The target was the SUF system FeS assembly protein, NifU family, from Lactobacillaceae.

Target sequence: MGLAKLNELYKTVIIDHAQFPRHKGELADPTGEKRLKNPTCGDVIKVSVVVKDGQINDVAFDGSGCTISQASASLMTTVLIGKDVKTARKLILAFSKLISGDEIDDEDEELLGDAAIVGTVAEFPTRIKCAALAWHAMDEVLNEEGSGASD

Starting nanobody, numbered sequentially along the chain: QVQLVESGGGLVQAGASLRLSCAASGSVDSYAVAIFGWYRQAPGKQRELVAAILVSTDITNYADSVKGRFTISRDRAKNMVYLQMNSLKPEDTAVYYCNFQPRRSGKERHSWGQGTQVTVSS

Modelled complex:
Amino acid sequence: MGLAKLNELYKTVIIDHAQFPRHKGELADPTGEKRLKNPTCGDVIKVSVVVKDGQINDVAFDGSGCTISQASASLMTTVLIGKDVKTARKLILAFSKLISGDEIDDEDEELLGDAAIVGTVAEFPTRIKCAALAWHAMDEVLNEEGSGASD
Amino acid sequence: QVQLVESGGGLVQAGASLRLSCAASGSVDSYAVAIFGWYRQAPGKQRELVAAILVSTDITNYADSVKGRFTISRDRAKNMVYLQMNSLKPEDTAVYYCNFQPRRSGKERHSWGQGTQVTVSS
């Protein structure tokens, strides 16, 4: 009874982000973009960023896919906008550990915010790649530091 | 560590209303996945979840036995959590506890208040 009611709260956040995604669309003048496809399920995510002076000023995503991939991408934008690149890279790693069922420190879980809710996918290994797609694309964009490398 | 202090319990007649308050001390809004909950424990029974509210979005959920009668809410400015209890029944008699669960993971213990007694007479 109690556990099922708590899980419904988390599910509601995921559905909200899938139905009403934050920052979905294109940026007018991005400093970097990356498009990735999940070959297993066919999800496609493009991430666009504006990085200035080592700070992430804006993030958008676009594409198509399952509820989990869309919600994860939406949550990622709410977490990473305003972070410096170093912190963002740390959080991307923390998110990857979380969805794989590994432990992360309390500070990182706090900074991940609502995105930490996606950690429930660790119970469903086939969904881990869906949850990770946007964050992986973001990792690649940040490694290139706005160089705009094409796929 | 978040600390919790409940108040507002008492003895009331069946059909009456009562509002419980929970004062939280400490920073709670930095825990976006955190949940405030009201639990209750009647004599000889296990503690059960009554109502929960997600800190970041104020989305709520309720035990079936209290749906439509109880409402959980927050005052973010005062760092307060409330439980409005309407149409009280004798079976609502219990010690009510405020609870804060700061993280989805089980690594950090929940914070609990000391409890406040609610007694509903027939």
């Amino acid at each position: 009874m109690g556990l099922a009611k708590l899980n419904e709260l988390y599910k509601t956040v995921i559905i909200d982000h899938a139905q009403f995604p934050r920052h979905k669309g294109e940026l007018a003048d991005p400093t970097g973009e990356k498009r990735l496809k999940n070959p297993t399920c066919g999800d496609v995510i493009k991430v666009s960023v504006v990085v200035k002076d080592g700070q992430i000023n804006d993030v958008a995503f676009d594409g198509s896919g399952c509820t989990i991939s869309q919600a994860s991408a939406s949550l990622m934008t709410t977490v990473l906008i305003g972070k410096d690149v170093k912190t963002a890279r740390k959080l991307i790693l923390a998110f990857s550990k979380l969805i794989s069922g590994d432990e992360i420190d309390d500070e990182d879980e706090e900074l991940l915010g609502d995105a930490a809710i996606v950690g429930t996918v660790a119970e469903f290994p086939t969904r881990i790649k869906c949850a990770a797609l946007a964050w992986h694309a973001m990792d690649e964009v940040l490694n290139e530091e706005g160089s705009g490398a094409s796929d | 560590q978040v600390q919790l202090v409940e108040s507002g319990g008492g003895l009331v007649q069946a059909g009456a209303s009562l509002r419980l308050s929970c004062a939280a001390s400490g920073s709670v809004d930095s825990y976006a996945v955190a949940i405030f909950g009201w639990y209750r424990q009647a004599p000889g029974k296990q503690r059960e979840l009554v109502a929960a509210i997600l800190v970041s979005t104020d989305i709520t959920n309720y035990a079936d036995s209290v749906k439509g009668r109880f409402t959980i809410s927050r005052d973010r400015a005062k760092n307060m959590v409330y439980l409005q209890m309407n149409s009280l029944k004798p079976e609502d008699t219990a010690v009510y506890y405020c609870n804060f669960q700061p993280r989805r993971s089980g690594k950090e213990r929940h914070s609990w208040g000391q409890g406040t007694q609610v007694t509903v007479s027939s």

All structures and binding effects described here are computed estimates, and only experiments could confirm them.

The first variant combined S30G and A32L in the nanobody's CDR1 with L54Y in CDR2, and it underperformed badly in silico. In the starting design, S30 rested against target E110, A32 lay against target G113, and L54 grazed target L9, Y10 and V13. The variant could not be placed reliably on the target. Larger side chains at 32 and 54 may have crowded the interface, but the swaps were not separated. The starting design was kept.

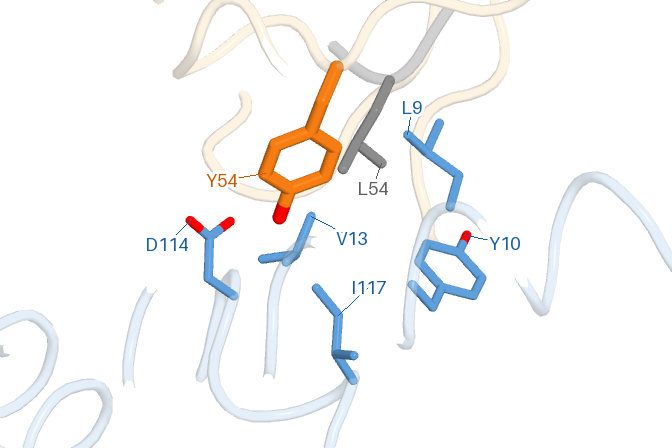
L54Y is shown with target L9, Y10, V13, D114 and I117, with the old side chain in gray, the new one in orange and target residues in blue. Here and below, any dashes link polar atoms that lie close in one sampled model; the text follows the consensus of the predictions, so the two can differ.

With I35M in CDR1 and R104P in CDR3, predicted binding was weaker. I35 had sat on a hydrophobic patch formed by target L6, L9 and Y10. R104 had lain against target Y10, G119 and T120, with hydrogen bonds to E109 and the G119 backbone. No dependable binding mode emerged for the variant. Proline lacks both a long side chain and a backbone NH, and methionine is more flexible than isoleucine, so either swap could have been responsible. Both were dropped.

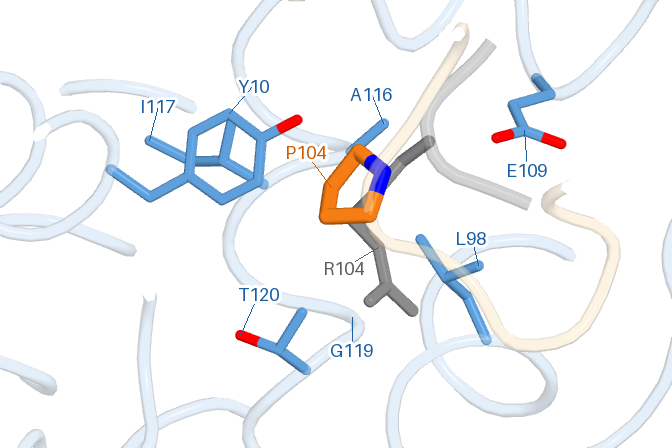
R104P is shown with target Y10, L98, E109, A116, I117, G119 and T120.

Pairing S30Y in CDR1 with R103K in CDR3 left computed binding essentially unchanged. R103 had formed a salt bridge with target D106 and touched E109, while K103 formed salt bridges with both. Y30 gave up the serine's contact with target E110 and found no lasting partner. Lysine preserved the positive charge beside these acidic residues, which may explain why the variant was tolerated. Neither swap was retained.

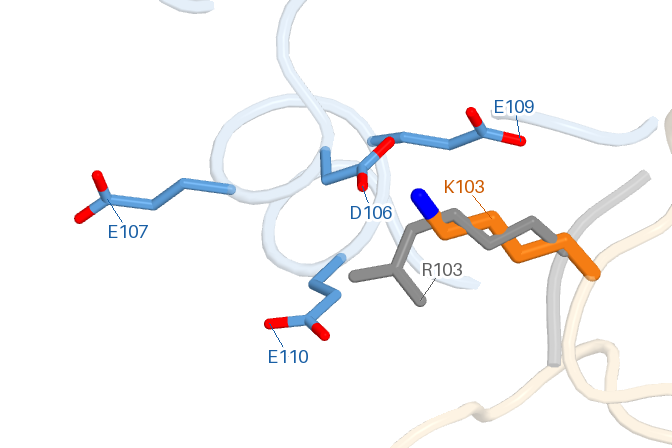
R103K is shown with target D106, E107, E109 and E110.

The next variant carried V33A in CDR1 with Q101Y and S105G in CDR3, and the predicted effect was positive. V33 had touched target D114 and I117, whereas A33 made a backbone hydrogen bond to target Y10. Q101 had only skirted target L6 and Y10, but Y101 settled against L6. G105 lost the backbone hydrogen bond that serine had made to target E109. Elsewhere, binder K107 gained a salt bridge with target E103, and framework L49 lost contact with target L6. A smaller residue at 33 and an aromatic ring at 101 plausibly fitted the hydrophobic surface more closely, although their contributions were not resolved. This became the best design so far.

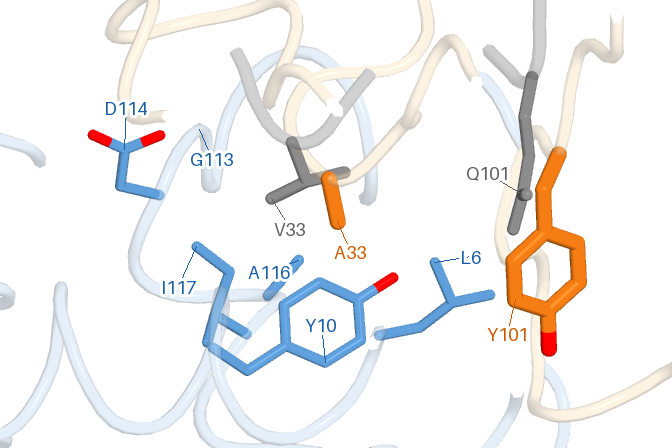
V33A and Q101Y are shown with target L6, Y10, G113, D114, A116 and I117.

Computed binding went down sharply with I35Y in CDR1 and N61Y in CDR2. I35 had covered target L6, L9 and Y10, while N61 had hydrogen-bonded to target E8 and the K5 backbone and leaned on L9. The variant had no well-defined position on the target. Both sites faced the target's N-terminal helix, where there may have been too little room for tyrosine rings. The swaps were discarded.

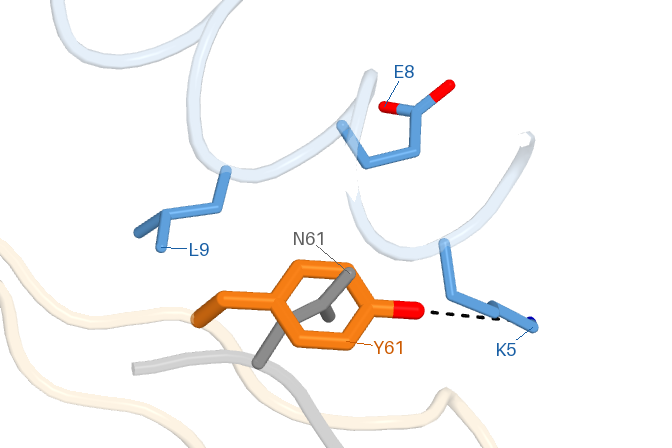
N61Y is shown with target K5, E8 and L9.

On its own, the CDR2 swap L54V was expected to hurt binding severely. L54 had been in contact with target Y10, and with valine in its place the complex could no longer be modelled with confidence. Valine is also hydrophobic, but it is shorter and branches next to the backbone. Together with the earlier variant containing L54Y, this suggested a need for leucine's particular reach and shape. L54 was kept.

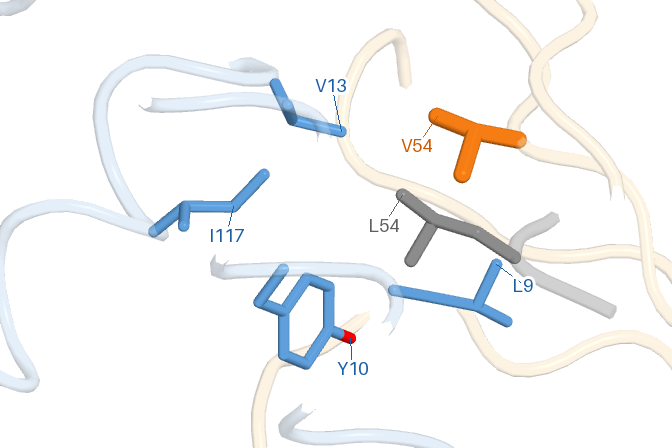
L54V is shown with target L9, Y10, V13 and I117.

The single CDR3 swap R103Q underperformed the best design so far in silico. R103 now lay against target Y10, and glutamine kept that contact, but the salt bridge between binder K107 and target E103 disappeared. Removing a positive charge near an acidic surface may have been unfavorable, which would fit the earlier tolerance of lysine. The arginine stayed.

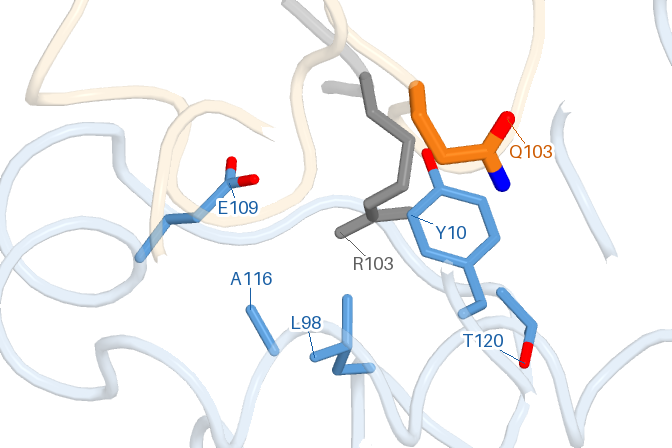
R103Q is shown with target Y10, L98, E109, A116 and T120.

Predicted binding was stronger with I59L in CDR2 and R109Y in CDR3. I59 had touched target L9 and T12, while L59 touched only T12. Binder position 109 had no persistent contact with the target as either arginine or tyrosine. The contacts therefore did not explain the gain. Both swaps were carried forward in the new best design so far.

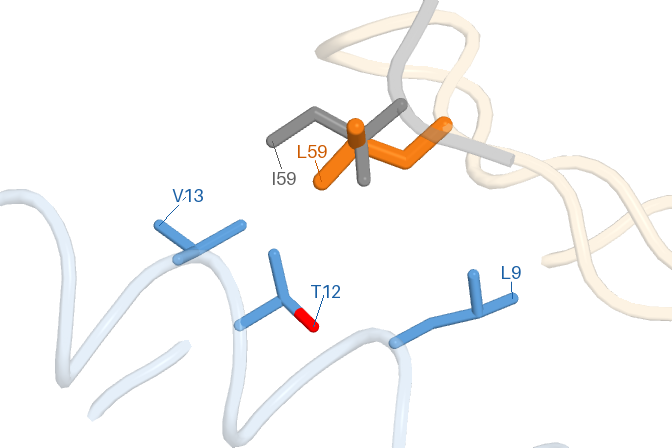
I59L is shown with target L9, T12 and V13.

For R103L in CDR3, the predicted effect was strongly negative. In the updated design, R103 extended along target Y10 and T120 and ended in a salt bridge with E123. The leucine variant yielded no trustworthy complex. Leucine can offer hydrophobic contact but cannot pair with a carboxylate, and this result, like that for glutamine, pointed to a need for a long, positively charged side chain. The swap was rejected.

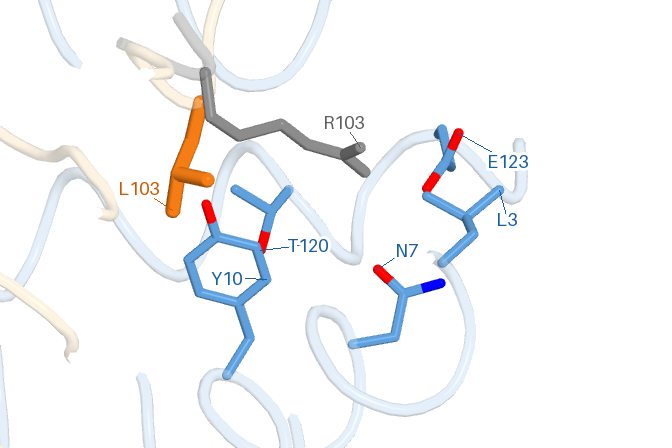
R103L, laid onto the earlier design's pose, is shown with target L3, N7, Y10, T120 and E123.

Introducing T57N into CDR2 was expected to help. T57 had made only glancing contact with target V13 and D114, whereas N57 lay against D114 and hydrogen-bonded to it. Binder A32 also gained contact with target E109, including a backbone hydrogen bond. The asparagine amide probably reached the carboxylate more readily than the shorter threonine hydroxyl. N57 became part of the best design so far.

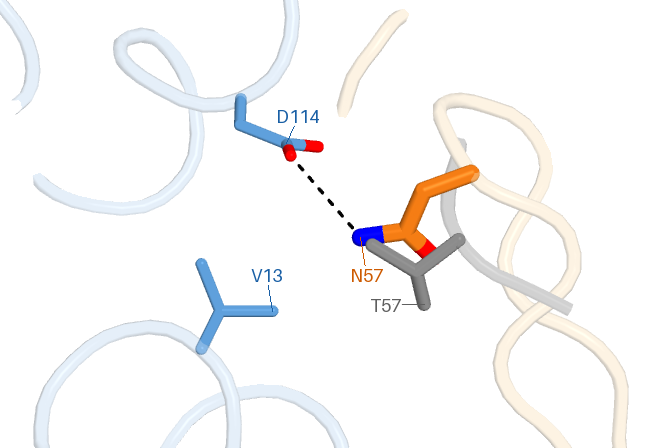
T57N is shown with target V13 and D114.

Computed binding went down with the CDR2 swap L59V. In the current complex, L59 touched both target L9 and T12, but valine reached only T12. Binder L49 also lost contact with target G2, and binder N61 lost its hydrogen bond to target E8. The shorter side chain may have supported this side of the interface less well. Leucine was retained.

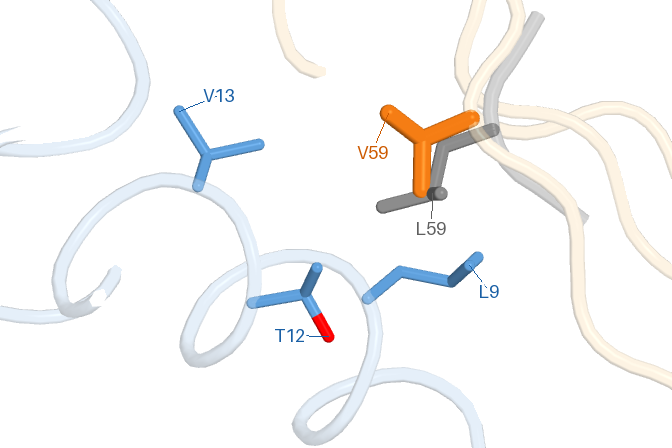
L59V is shown with target L9, T12 and V13.

A variant with I53M and L59P in CDR2 and G105D in CDR3 underperformed by a wide margin in silico. M53 brushed target L9, where isoleucine had made no regular contact, and P59 added target V13 to the L9 and T12 contacts of leucine. G105 had grazed target G101 and E103, while D105 grazed only G101. Binder A33 and L54 gained contacts with target Y10 and L9, respectively, but N57 lost its hold on target D114 and L49 left target G2. Proline may have distorted CDR2, and aspartate may have been repelled by the acidic target loop. The added contacts evidently did not compensate, and none of the swaps was kept.

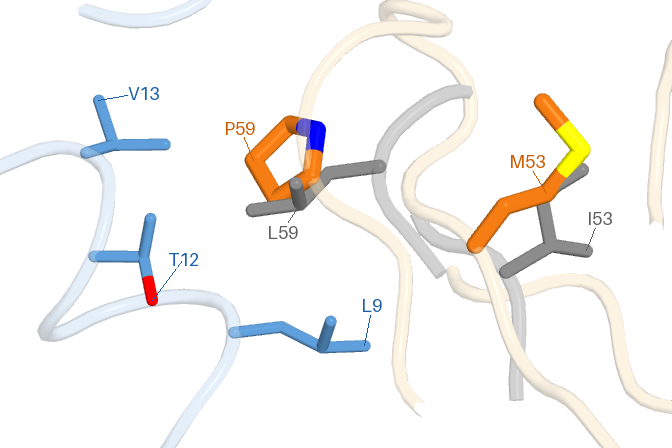
L59P and I53M are shown with target L9, T12 and V13.

When S30H in CDR1 was combined with L54Y and N61R in CDR2, predicted binding was much weaker. S30 had touched target D106, L54 had met Y10, and N61 had engaged E8, L9 and the K5 backbone. The variant's placement was too uncertain for new contacts to be assigned. The result matched earlier losses in variants that replaced L54 or N61, although it isolated neither position. The best design so far was unchanged.

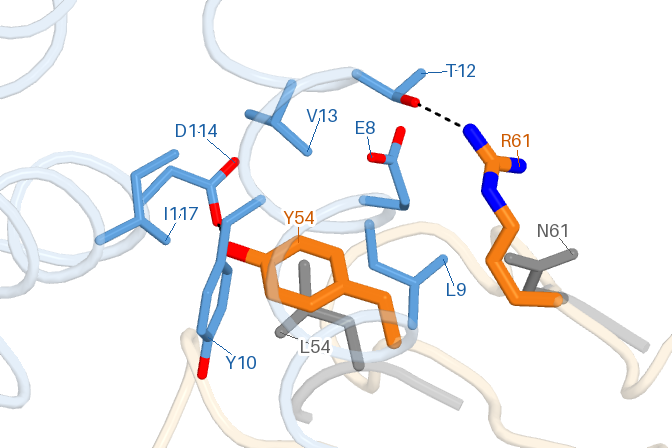
L54Y and N61R are shown with target E8, L9, Y10, T12, V13, D114 and I117.

The CDR3 swap P102Y outperformed the best design so far in silico. Neither residue made sustained contact with the target, so the effect appeared to be indirect. Binder L54 gained contact with target I117, binder Y101 gained contact with target Y10, and binder E108 no longer sat near the like-charged target E123. Releasing the proline's backbone constraint may have let the loop settle more favorably. Y102 was carried forward.

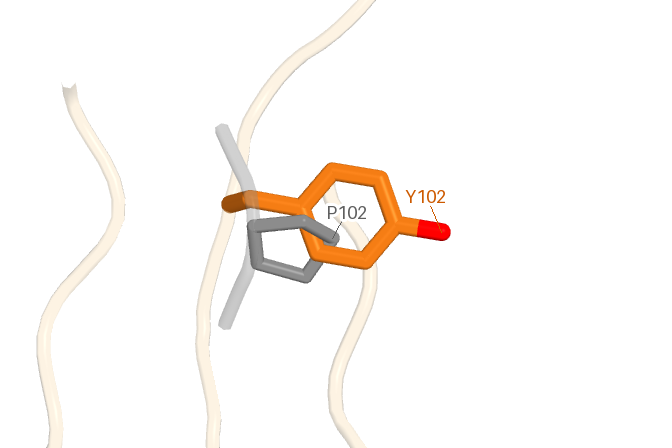
P102Y is shown, with no target residue close enough to be drawn.

Y101F in CDR3 had no clear predicted effect. Phenylalanine kept the tyrosine's contacts with target L6 and Y10 and added L3. Binder R104 gained a salt bridge with target E103 and binder E108 met target L3, while binder R103 lost contact with target Y10. The aromatic ring thus seemed to matter more than the hydroxyl. Tyrosine remained in the design.

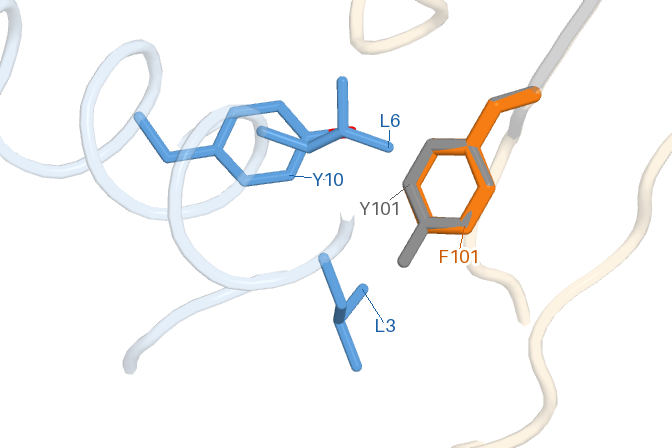
Y101F is shown with target L3, L6 and Y10.

Computed binding also held level with A52I in CDR2. Alanine had been only marginally in contact with target L6 and L9, whereas isoleucine pressed against K5, L6 and L9. The site apparently had room for a larger hydrophobic group, but the contacts did not reveal why filling it brought no gain. The swap was not adopted.

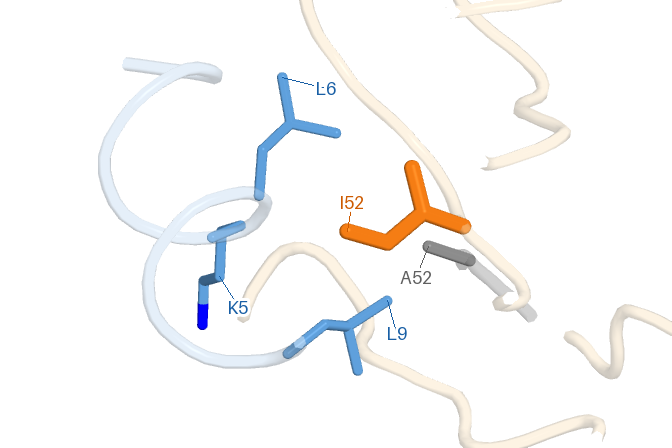
A52I is shown with target K5, L6 and L9.

Together, the CDR1 swaps S30N and A33V were expected to hurt. N30 touched target D106 just as serine had. V33 kept the alanine's backbone hydrogen bond to target Y10 and its contacts with A116 and I117, and also pressed on Y10 and T120. However, binder L54 lost contact with target I117. Valine may have overfilled this site, consistent with the earlier gain in the variant containing V33A, although position 33 was never changed alone. Both swaps were set aside.

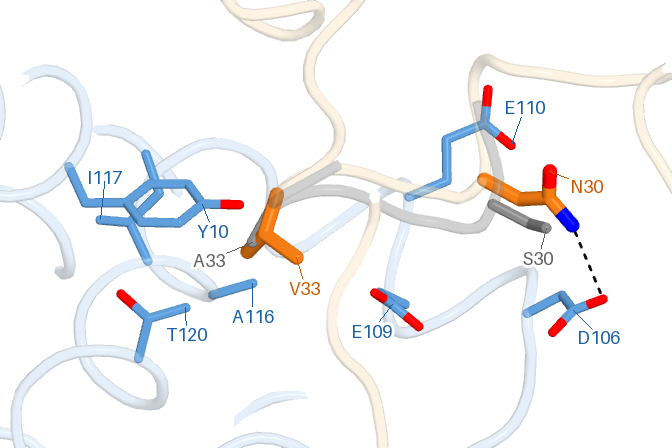
A33V and S30N are shown with target Y10, D106, E109, E110, A116, I117 and T120.

With S30Y in CDR1 and S56L in CDR2, computed binding went up. S30 had touched only target D106, whereas Y30 spread across D106, E109 and E110. L56 gave up the serine's hydrogen bond to target D114 and its contact with G113, but lay against D114 and I117. Binder Y31 gained a hydrogen bond to target D106 and contact with E109, and binder R104 met target I104, while binder A32 lost its contacts with target E109 and G113. Broader coverage, including leucine against the hydrophobic I117, may have outweighed the lost hydrogen bonds. S30Y had found no partner in an earlier variant, so its role probably depended on the surrounding residues. Both swaps were retained.

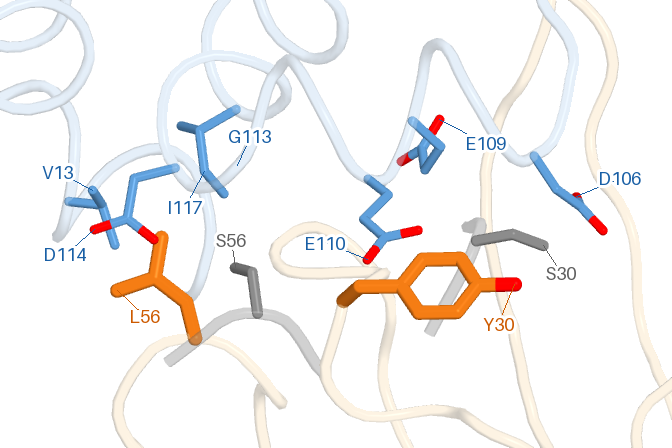
S56L and S30Y are shown with target V13, D106, E109, E110, G113, D114 and I117.

This variant was the best design overall, carrying S30Y, V33A, S56L, T57N, I59L, Q101Y, P102Y, S105G and R109Y. Its interface was modelled with confidence, and its predicted binding was much stronger than that of the starting nanobody.

Final sequence: QVQLVESGGGLVQAGASLRLSCAASGSVDYYAAAIFGWYRQAPGKQRELVAAILVLNDLTNYADSVKGRFTISRDRAKNMVYLQMNSLKPEDTAVYYCNFYYRRGGKEYHSWGQGTQVTVSS

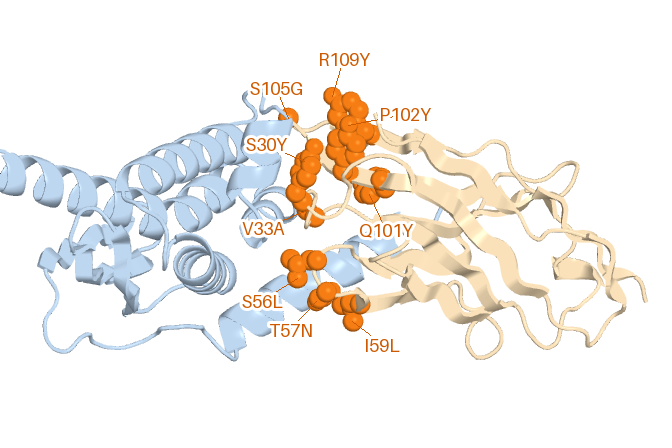
The whole final complex is shown with the target in pale blue, the binder in pale orange and the side chains that differ from the start as orange spheres.

Overall, the predictions favored close hydrophobic coverage of target L6, L9, Y10 and I117. On the binder, this came from I35, leucines at 49, 54, 56 and 59, an aromatic ring at 101, and a small alanine at 33 whose backbone hydrogen-bonded to target Y10. Polar groups secured one edge, where binder N61 bonded to target E8 and the K5 backbone, and the Y62 backbone and D64 engaged the same lysine. The target's acidic residues were best met by positive or hydrogen-bonding side chains: binder R103 paired with E123, R104 paired with D106 and E109, and the tyrosines at 30 and 31 covered D106, E109 and E110. Asparagine at 57 and tyrosine at 102 were each favored as single swaps, although neither was a direct contact in the final complex.

The predictions most clearly disfavored shortening L54 or L59 to valine and removing the charge at 103. Variants that replaced I35, enlarged L54 or N61, restored valine at 33, or placed proline at 59 or 104 also did poorly, though always alongside other swaps. Additional contacts alone did not ensure stronger predicted binding, and the favored side chains were those that fitted without displacing their neighbors from the target.